Designing a minibinder against a Streptomyces N-acetyltransferase

This site posed a problem of mixed chemistry. A binder had to accommodate acidic side chains interspersed with arginines, cover hydrophobic patches, and satisfy the backbone hydrogen bonds of an exposed strand edge. The target was an N-acetyltransferase from an unclassified Streptomyces, and the binder was a 77-residue miniprotein. All structures and binding effects described here were computed, and none was measured.

Target sequence: MPELQRLRPDHAPALLAFERENRAYFAASVPDRGDDYFTHFDALHAERLAEQAEGVCHFHLLVDPEGEILGRFNLVDVEDGAADLGFRMAEKATKRGLATTAVRRLCTLAATEYGLTALHASAALDNTASRTVLTRTGFAPTGEEVWLSDRPGLRYVLDIARRS

Starting binder: MLSDEELYRYARRMSRRLRRNGIEVELIAIVLEERPGGTKEYTVYFRASNGEIYDFEIIELPNGRLKYRFNFDIPFD

Predicted complex (target, then binder):
């Protein structure tokens, strides 16, 4: 069973490989990261770990038993008890219900371990896979619109206030 | 109407997202433009390390609803 792991320093080689191997796949549905991301990867990885240690962000990887990264599941820009959810799956790991399961687990972590009360997300209208995951995990459209370059999208919100 | 504090908050969030993708930026201006009919358009300008000027817009409709528009690609963060 794949495991949701908090980001660590030793994830760097596998995470770089994940982003390189799936670069073309991701670029078909979201803007490409650009060469600067890959050129500065080690420094960016260290910055993410520092942001996580400060509680500004919480980064997670879905990792199979052989150590391969299947997806990324991030809570970014923690502010006023809320954060933005971002996630993406390796092409080979799509269409298996893994993203929905991982997001549900992350919502629980956000409420119980990170003390958050709400999560936000954005998804392009044509990103049916991401919108399906958001809907299945309880996110609802807020009515706010977002355009990333020429791609229209919607904002989503989930109330995750403590359950007990 | 968005306050200066809210606009700087959006600017800081966006600059962090660009930096997470390897693009260093410096905020250079925020410009308010009111359109006929009551729509307000706030444009935030950044100078990027690759030499480009990036901007994004927050569009406040007369009913108070917000729309966000970016003239650059902000991929996964």
């Amino acid at each position: 069973m794949p495991e949701l792991q908090r980001l660590r320093p030793d994830h760097a080689p596998a995470l770089l490989a994940f982003e390189r191997e799936n670069r073309a796949y991701f670029a078909a549905s979201v803007p490409d990261r650009g060469d600067d991301y890959f050129t500065h990867f080690d420094a960016l990885h260290a910055e993410r770990l520092a942001e996580q240690a400060e509680g500004v962000c919480h980064f997670h990887l879905l990792v199979d038993p052989e150590g391969e990264i299947l997806g990324r599941f991030n809570l970014v820009d923690v502010e006023d008890g809320a954060a933005d959810l971002g996630f993406r799956m390796a092409e080979k790991a799509t269409k298996r219900g893994l993203a929905t399961t991982a997001v549900r687990r992350l919502c629980t972590l956000a409420a119980t371990e990170y003390g958050l009360t709400a999560l936000h997300a954005s998804a392009a209208l044509d990103n049916t896979a991401s919108r399906t995951v958001l809907t299945r995990t309880g996110f609802a459209p807020t009515g706010e619109e977002v355009w990333l370059s020429d791609r229209p999208g919607l904002r989503y919100v989930l109330d995750i206030a403590r359950r007990s | 109407m968005l306050s200066d504090e809210e606009l700087y908050r959006y600017a800081r969030r966006m600059s962090r997202r660009l930096r997470r993708n390897g693009i260093e930026v410096e905020l250079i201006a925020i410009v308010l433009e009111e359109r006929p009919g009551g729509t307000k358009e706030y444009t935030v300008y950044f100078r990027a390390s690759n030499g480009e000027i990036y901007d994004f817009e927050i569009i406040e409709l007369p009913n108070g609803r917000l729309k966000y528009r970016f003239n650059f690609d902000i991929p996964f963060d």

At the start, arginines on the binder's first helix faced target E51, D77, E79 and D84. Its fourth strand paired with target E145 to S149, and its terminal loop lay against target P31, R33, N74 and G86. Each round made one or more replacements in the incumbent, the best design so far.

Round 1. R20K was computed to be strongly unfavorable. Binder R20, in the first helix, had formed salt bridges with target E51 and D77 while packing against target R48 despite their like charges. The lysine variant could not be docked with confidence. Charge alone seemed insufficient here, perhaps because arginine's broad, flat guanidinium group can both span carboxylates and stack on another arginine.

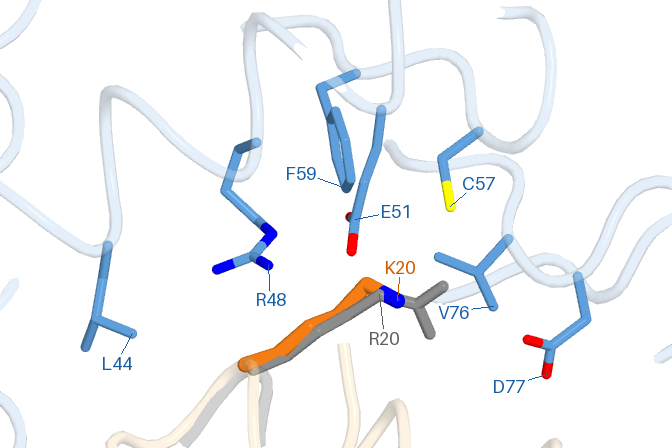
R20K near target R48, E51 and D77, with the old side chain gray, the new one orange and target residues blue. Throughout, dashed lines are the polar contacts of just the one model drawn; some don't hold up in repeat predictions, and the text doesn't count them.

Round 2. The R20Y/N21H variant was predicted to bind more weakly. Binder Y20 packed against target R48, F59 and V76 but gave up the salt bridges. Binder H21 traded a hydrogen bond to target R33 for one to the P31 backbone. The added packing may not have repaid the lost charge pairing, although either replacement could have contributed.

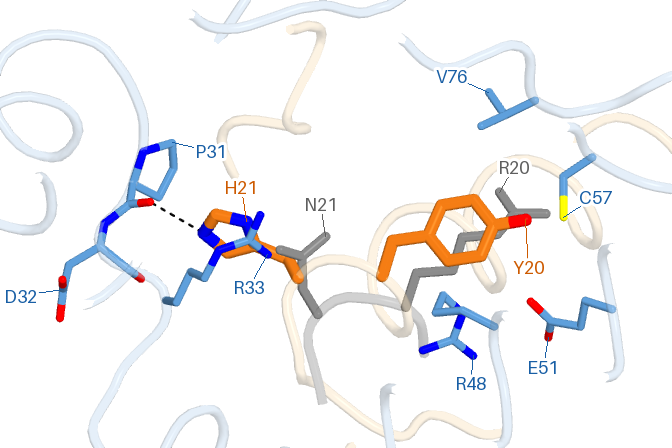
R20Y/N21H with target P31, R33, R48, E51 and V76.

Round 3. K67R/F72I left predicted binding about the same, and the incumbent stayed. On the binder's fourth strand, R67 reproduced the lysine's packing and salt bridge with target E145, suggesting that either cation served. In the following loop, I72 lost the backbone hydrogen bond to target S149 and only grazed that residue.

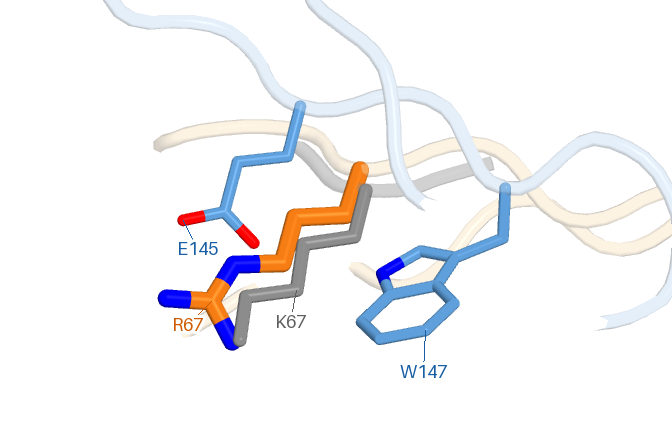
K67R beside target E145 and W147.

Round 4. R65L/F70Y was computed to be favorable and became the incumbent. Binder L65 gave up the arginine's hydrogen bond to the target G143 backbone and merely brushed G143 and E144. Binder Y70 kept the phenylalanine's packing on target V146 and L148 and its backbone pairing with W147 and S149. A close approach of like charges, binder E24 and target E47, also disappeared. That relief may have helped, but the replacements' own contacts did not explain the gain.

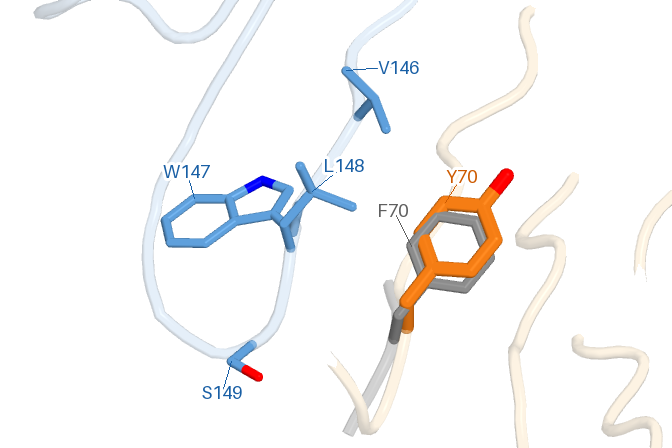
F70Y with target V146, W147, L148 and S149.

Round 5. With R13Y/G22R, the design was predicted to bind much more weakly. Binder Y13, in the first helix, exchanged a salt bridge to target E79 for packing and a hydrogen bond with D84. Binder R22, where a loop glycine had made little contact, packed on target H40 and L44 and paired with E47. Elsewhere, hydrogen bonds from binder N21 to target R33 and binder Y70 to target W147 were lost, so the new contacts may have come at the cost of the wider fit.

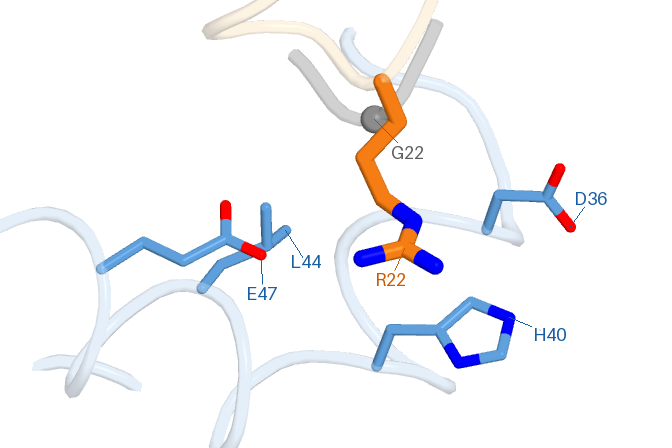
G22R among target D36, H40, L44 and E47.

Round 6. R13Y/G22Y was computed to be unfavorable. Binder Y13 again bonded to target D84 instead of E79, and binder Y22 packed on target D36. Salt bridges from binder R9 to target E79 and binder K67 to target E145 also went. The smaller loss than in round 5 suggested that, alongside Y13, tyrosine was less disruptive than arginine at position 22.

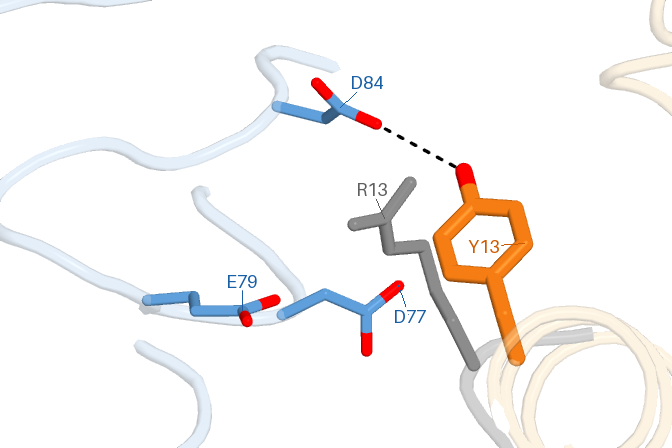
R13Y with target D77, E79 and D84.

Round 7. The L66K/I74V design was predicted to bind more tightly and took over as the incumbent. Neither position made much contact before or after: binder K66 skimmed target E144 and E145, and binder V74 skimmed V30. However, binder P75 gained packing on target V30 and R88, and binder R17 on target D84. A better seated loop or a lysine near acidic residues might have helped, but the effects were not separated.

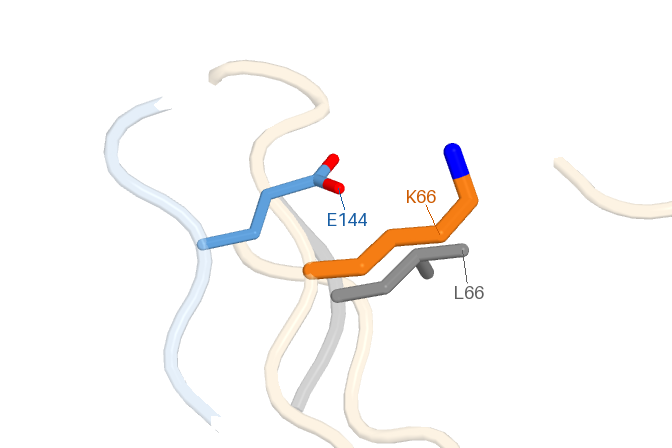
L66K near target E144.

Round 8. L65A/D77E proved strongly unfavorable in the computation. Binder A65 lost the leucine's faint contact with the target. At the binder's terminus, E77 kept the salt bridge to target R72 but lost the one to R33, along with a backbone hydrogen bond to R72. Binder R17 also parted from target D77. The longer glutamate may have fitted this polar network poorly, though a cost from A65 could not be excluded.

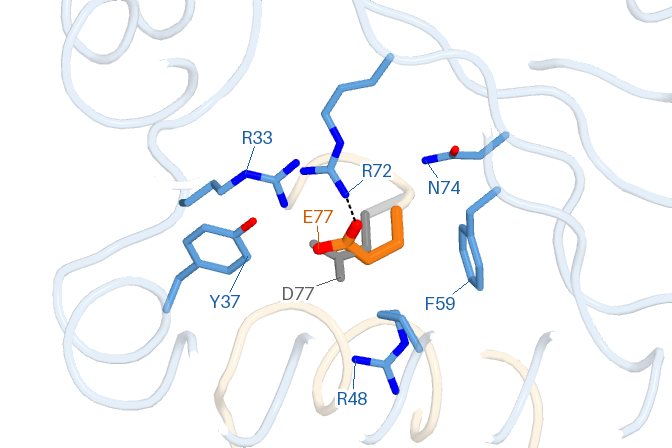
Binder D77E among target R33, R48, R72 and N74.

Round 9. G22A alone was computed to be favorable and was carried forward. The binder's loop glycine had no persistent target contact, whereas alanine packed on target D36. A methyl group probably filled a small gap and may have stiffened the loop. The bulkier residues tried here had appeared only with R13Y, so their own effects remained uncertain.

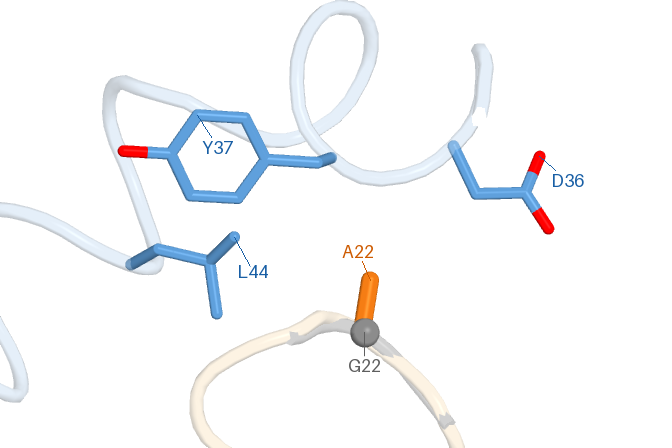
G22A beside target D36, Y37 and L44.

Round 10. Y70F/F76L gave a design predicted to bind more tightly, which became the incumbent. The restored binder F70 kept its strand pairing and its packing on target V146, but not on L148. In the terminal loop, binder L76 retained contact with target V76, D84 and G86 and the backbone bond to N74, losing only L85. Leucine may have fitted this patch more comfortably, but the contacts offered no clear reason for the gain.

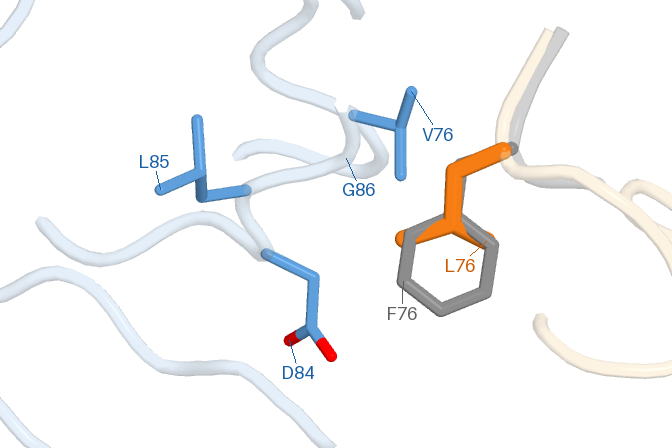
F76L with target V76, D84, L85 and G86.

Round 11. N21Q/F70M was computed to be roughly neutral and was not kept. Binder Q21 preserved the hydrogen bond to target R33. Binder M70 packed on target L148 instead of V146, with its backbone pairing intact. Because that pairing does not involve the side chain, position 70 plausibly had room for different large hydrophobic residues.

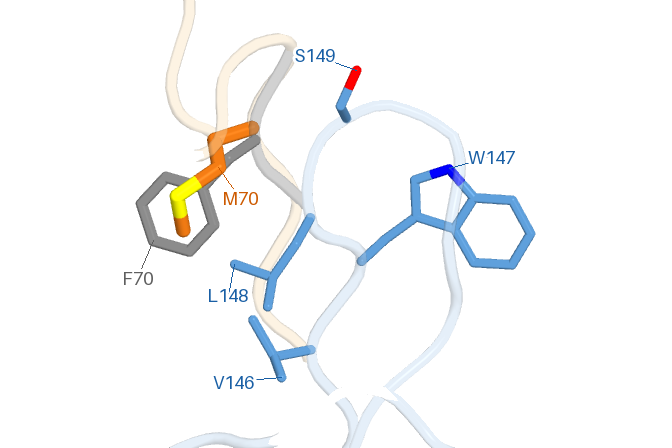
F70M with target V146, W147, L148 and S149.

Round 12. For R13Q/N71L, the prediction was much weaker binding. Binder Q13 still packed on target D77 but, being neutral, could not keep the salt bridge to E79. Binder position 71 only grazed target S149 before and after. As in rounds 5 and 6, removing R13 accompanied a loss, which pointed to its charge, although it was never replaced alone.

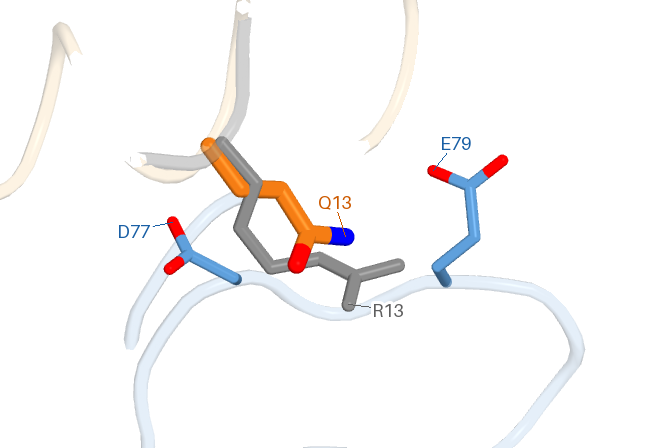
R13Q near target D77 and E79.

Round 13. Y68L/D73W was computed to be unfavorable. Binder L68 kept the strand pairing and contact with target V146 but lost the tyrosine's packing on E144 and R155. In the loop, binder W73 added target V30 to existing contacts with P31 and L148. The loss of the broad aromatic ring at 68 was a plausible cause, as was the added bulk at 73.

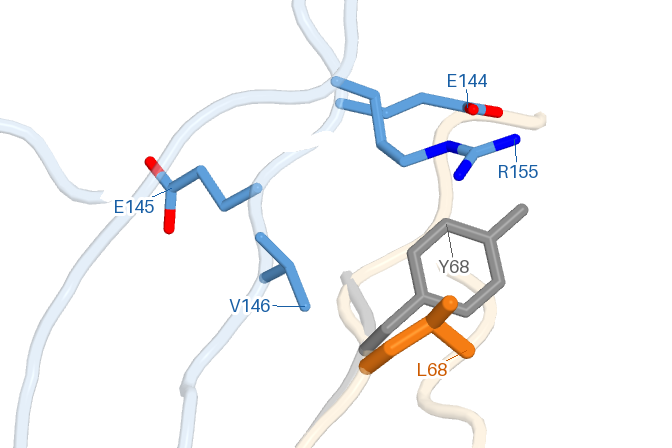
Y68L with target E144, E145, V146 and R155.

Round 14. The R17N variant was predicted to bind more weakly. Binder R17 had formed salt bridges with target D77 and D84 from the first helix, whereas N17 held no lasting contact. Asparagine presumably lacked both the reach and the charge for this acidic pair.

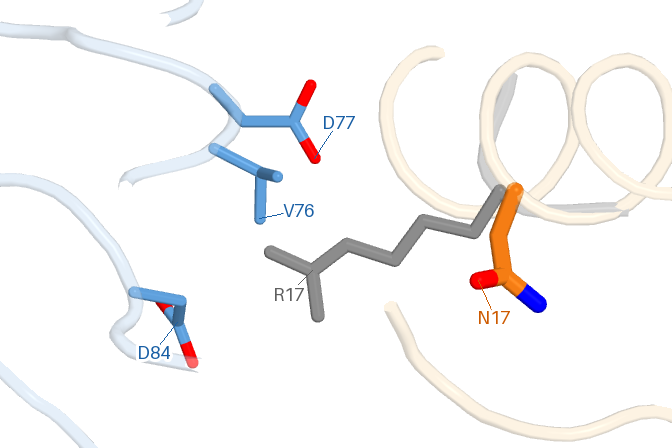
R17N with target V76, D77 and D84.

Round 15. F70Y/D73N made no clear difference to predicted binding, so the incumbent remained. Binder Y70 regained packing on target L148, and binder N73 touched target P31 and L148 just as aspartate had. Neither the hydroxyl at 70 nor the charge at 73 appeared decisive, unless their effects cancelled.

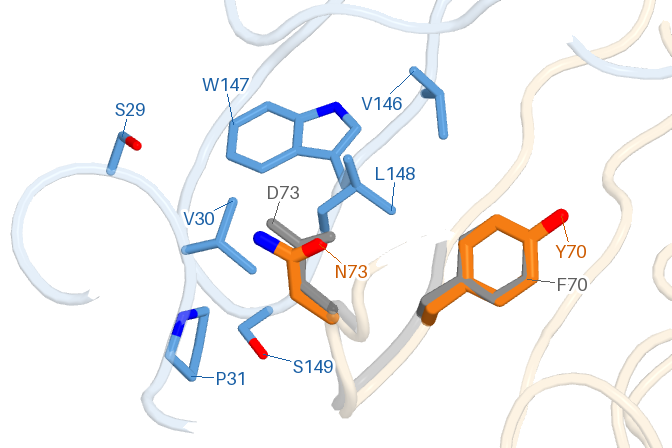
F70Y/D73N with target P31, V146, W147, L148 and S149.

The best design came from round 10 and carried G22A/R65L/L66K/I74V/F76L, with position 70 back at phenylalanine. It had a confidently modelled interface and was predicted to bind much more tightly than the start.

Final binder: MLSDEELYRYARRMSRRLRRNAIEVELIAIVLEERPGGTKEYTVYFRASNGEIYDFEIIELPNGLKKYRFNFDVPLD

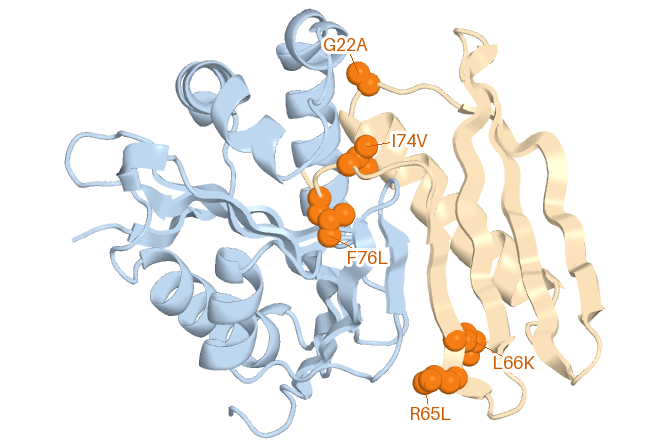
The final complex, with the target pale blue, the binder pale orange and side chains that differ from the start as orange spheres.

The predictions favored a binder helix presenting arginines to the target's acidic patch. The evidence was clearest for binder R17 and R20 and suggestive for R13, while R9 and R16 made salt bridges but were never varied. Along the target's strand edge, they favored intact backbone pairing, with lysine or arginine at binder position 67, tyrosine at 68, and phenylalanine, tyrosine or methionine at 70. The preferred loops had alanine at 22, leucine at 76 and a terminal aspartate facing target R33 and R72. L65, K66, V74 and L76 each arrived with another replacement, so their individual value stayed uncertain.

The predictions argued against lysine at binder position 20 and against removing the charge at 17. With less certainty, they also disfavored neutral residues at 13 and 20, bulk at 22 or 73, leucine at 68, alanine at 65 and glutamate at 77.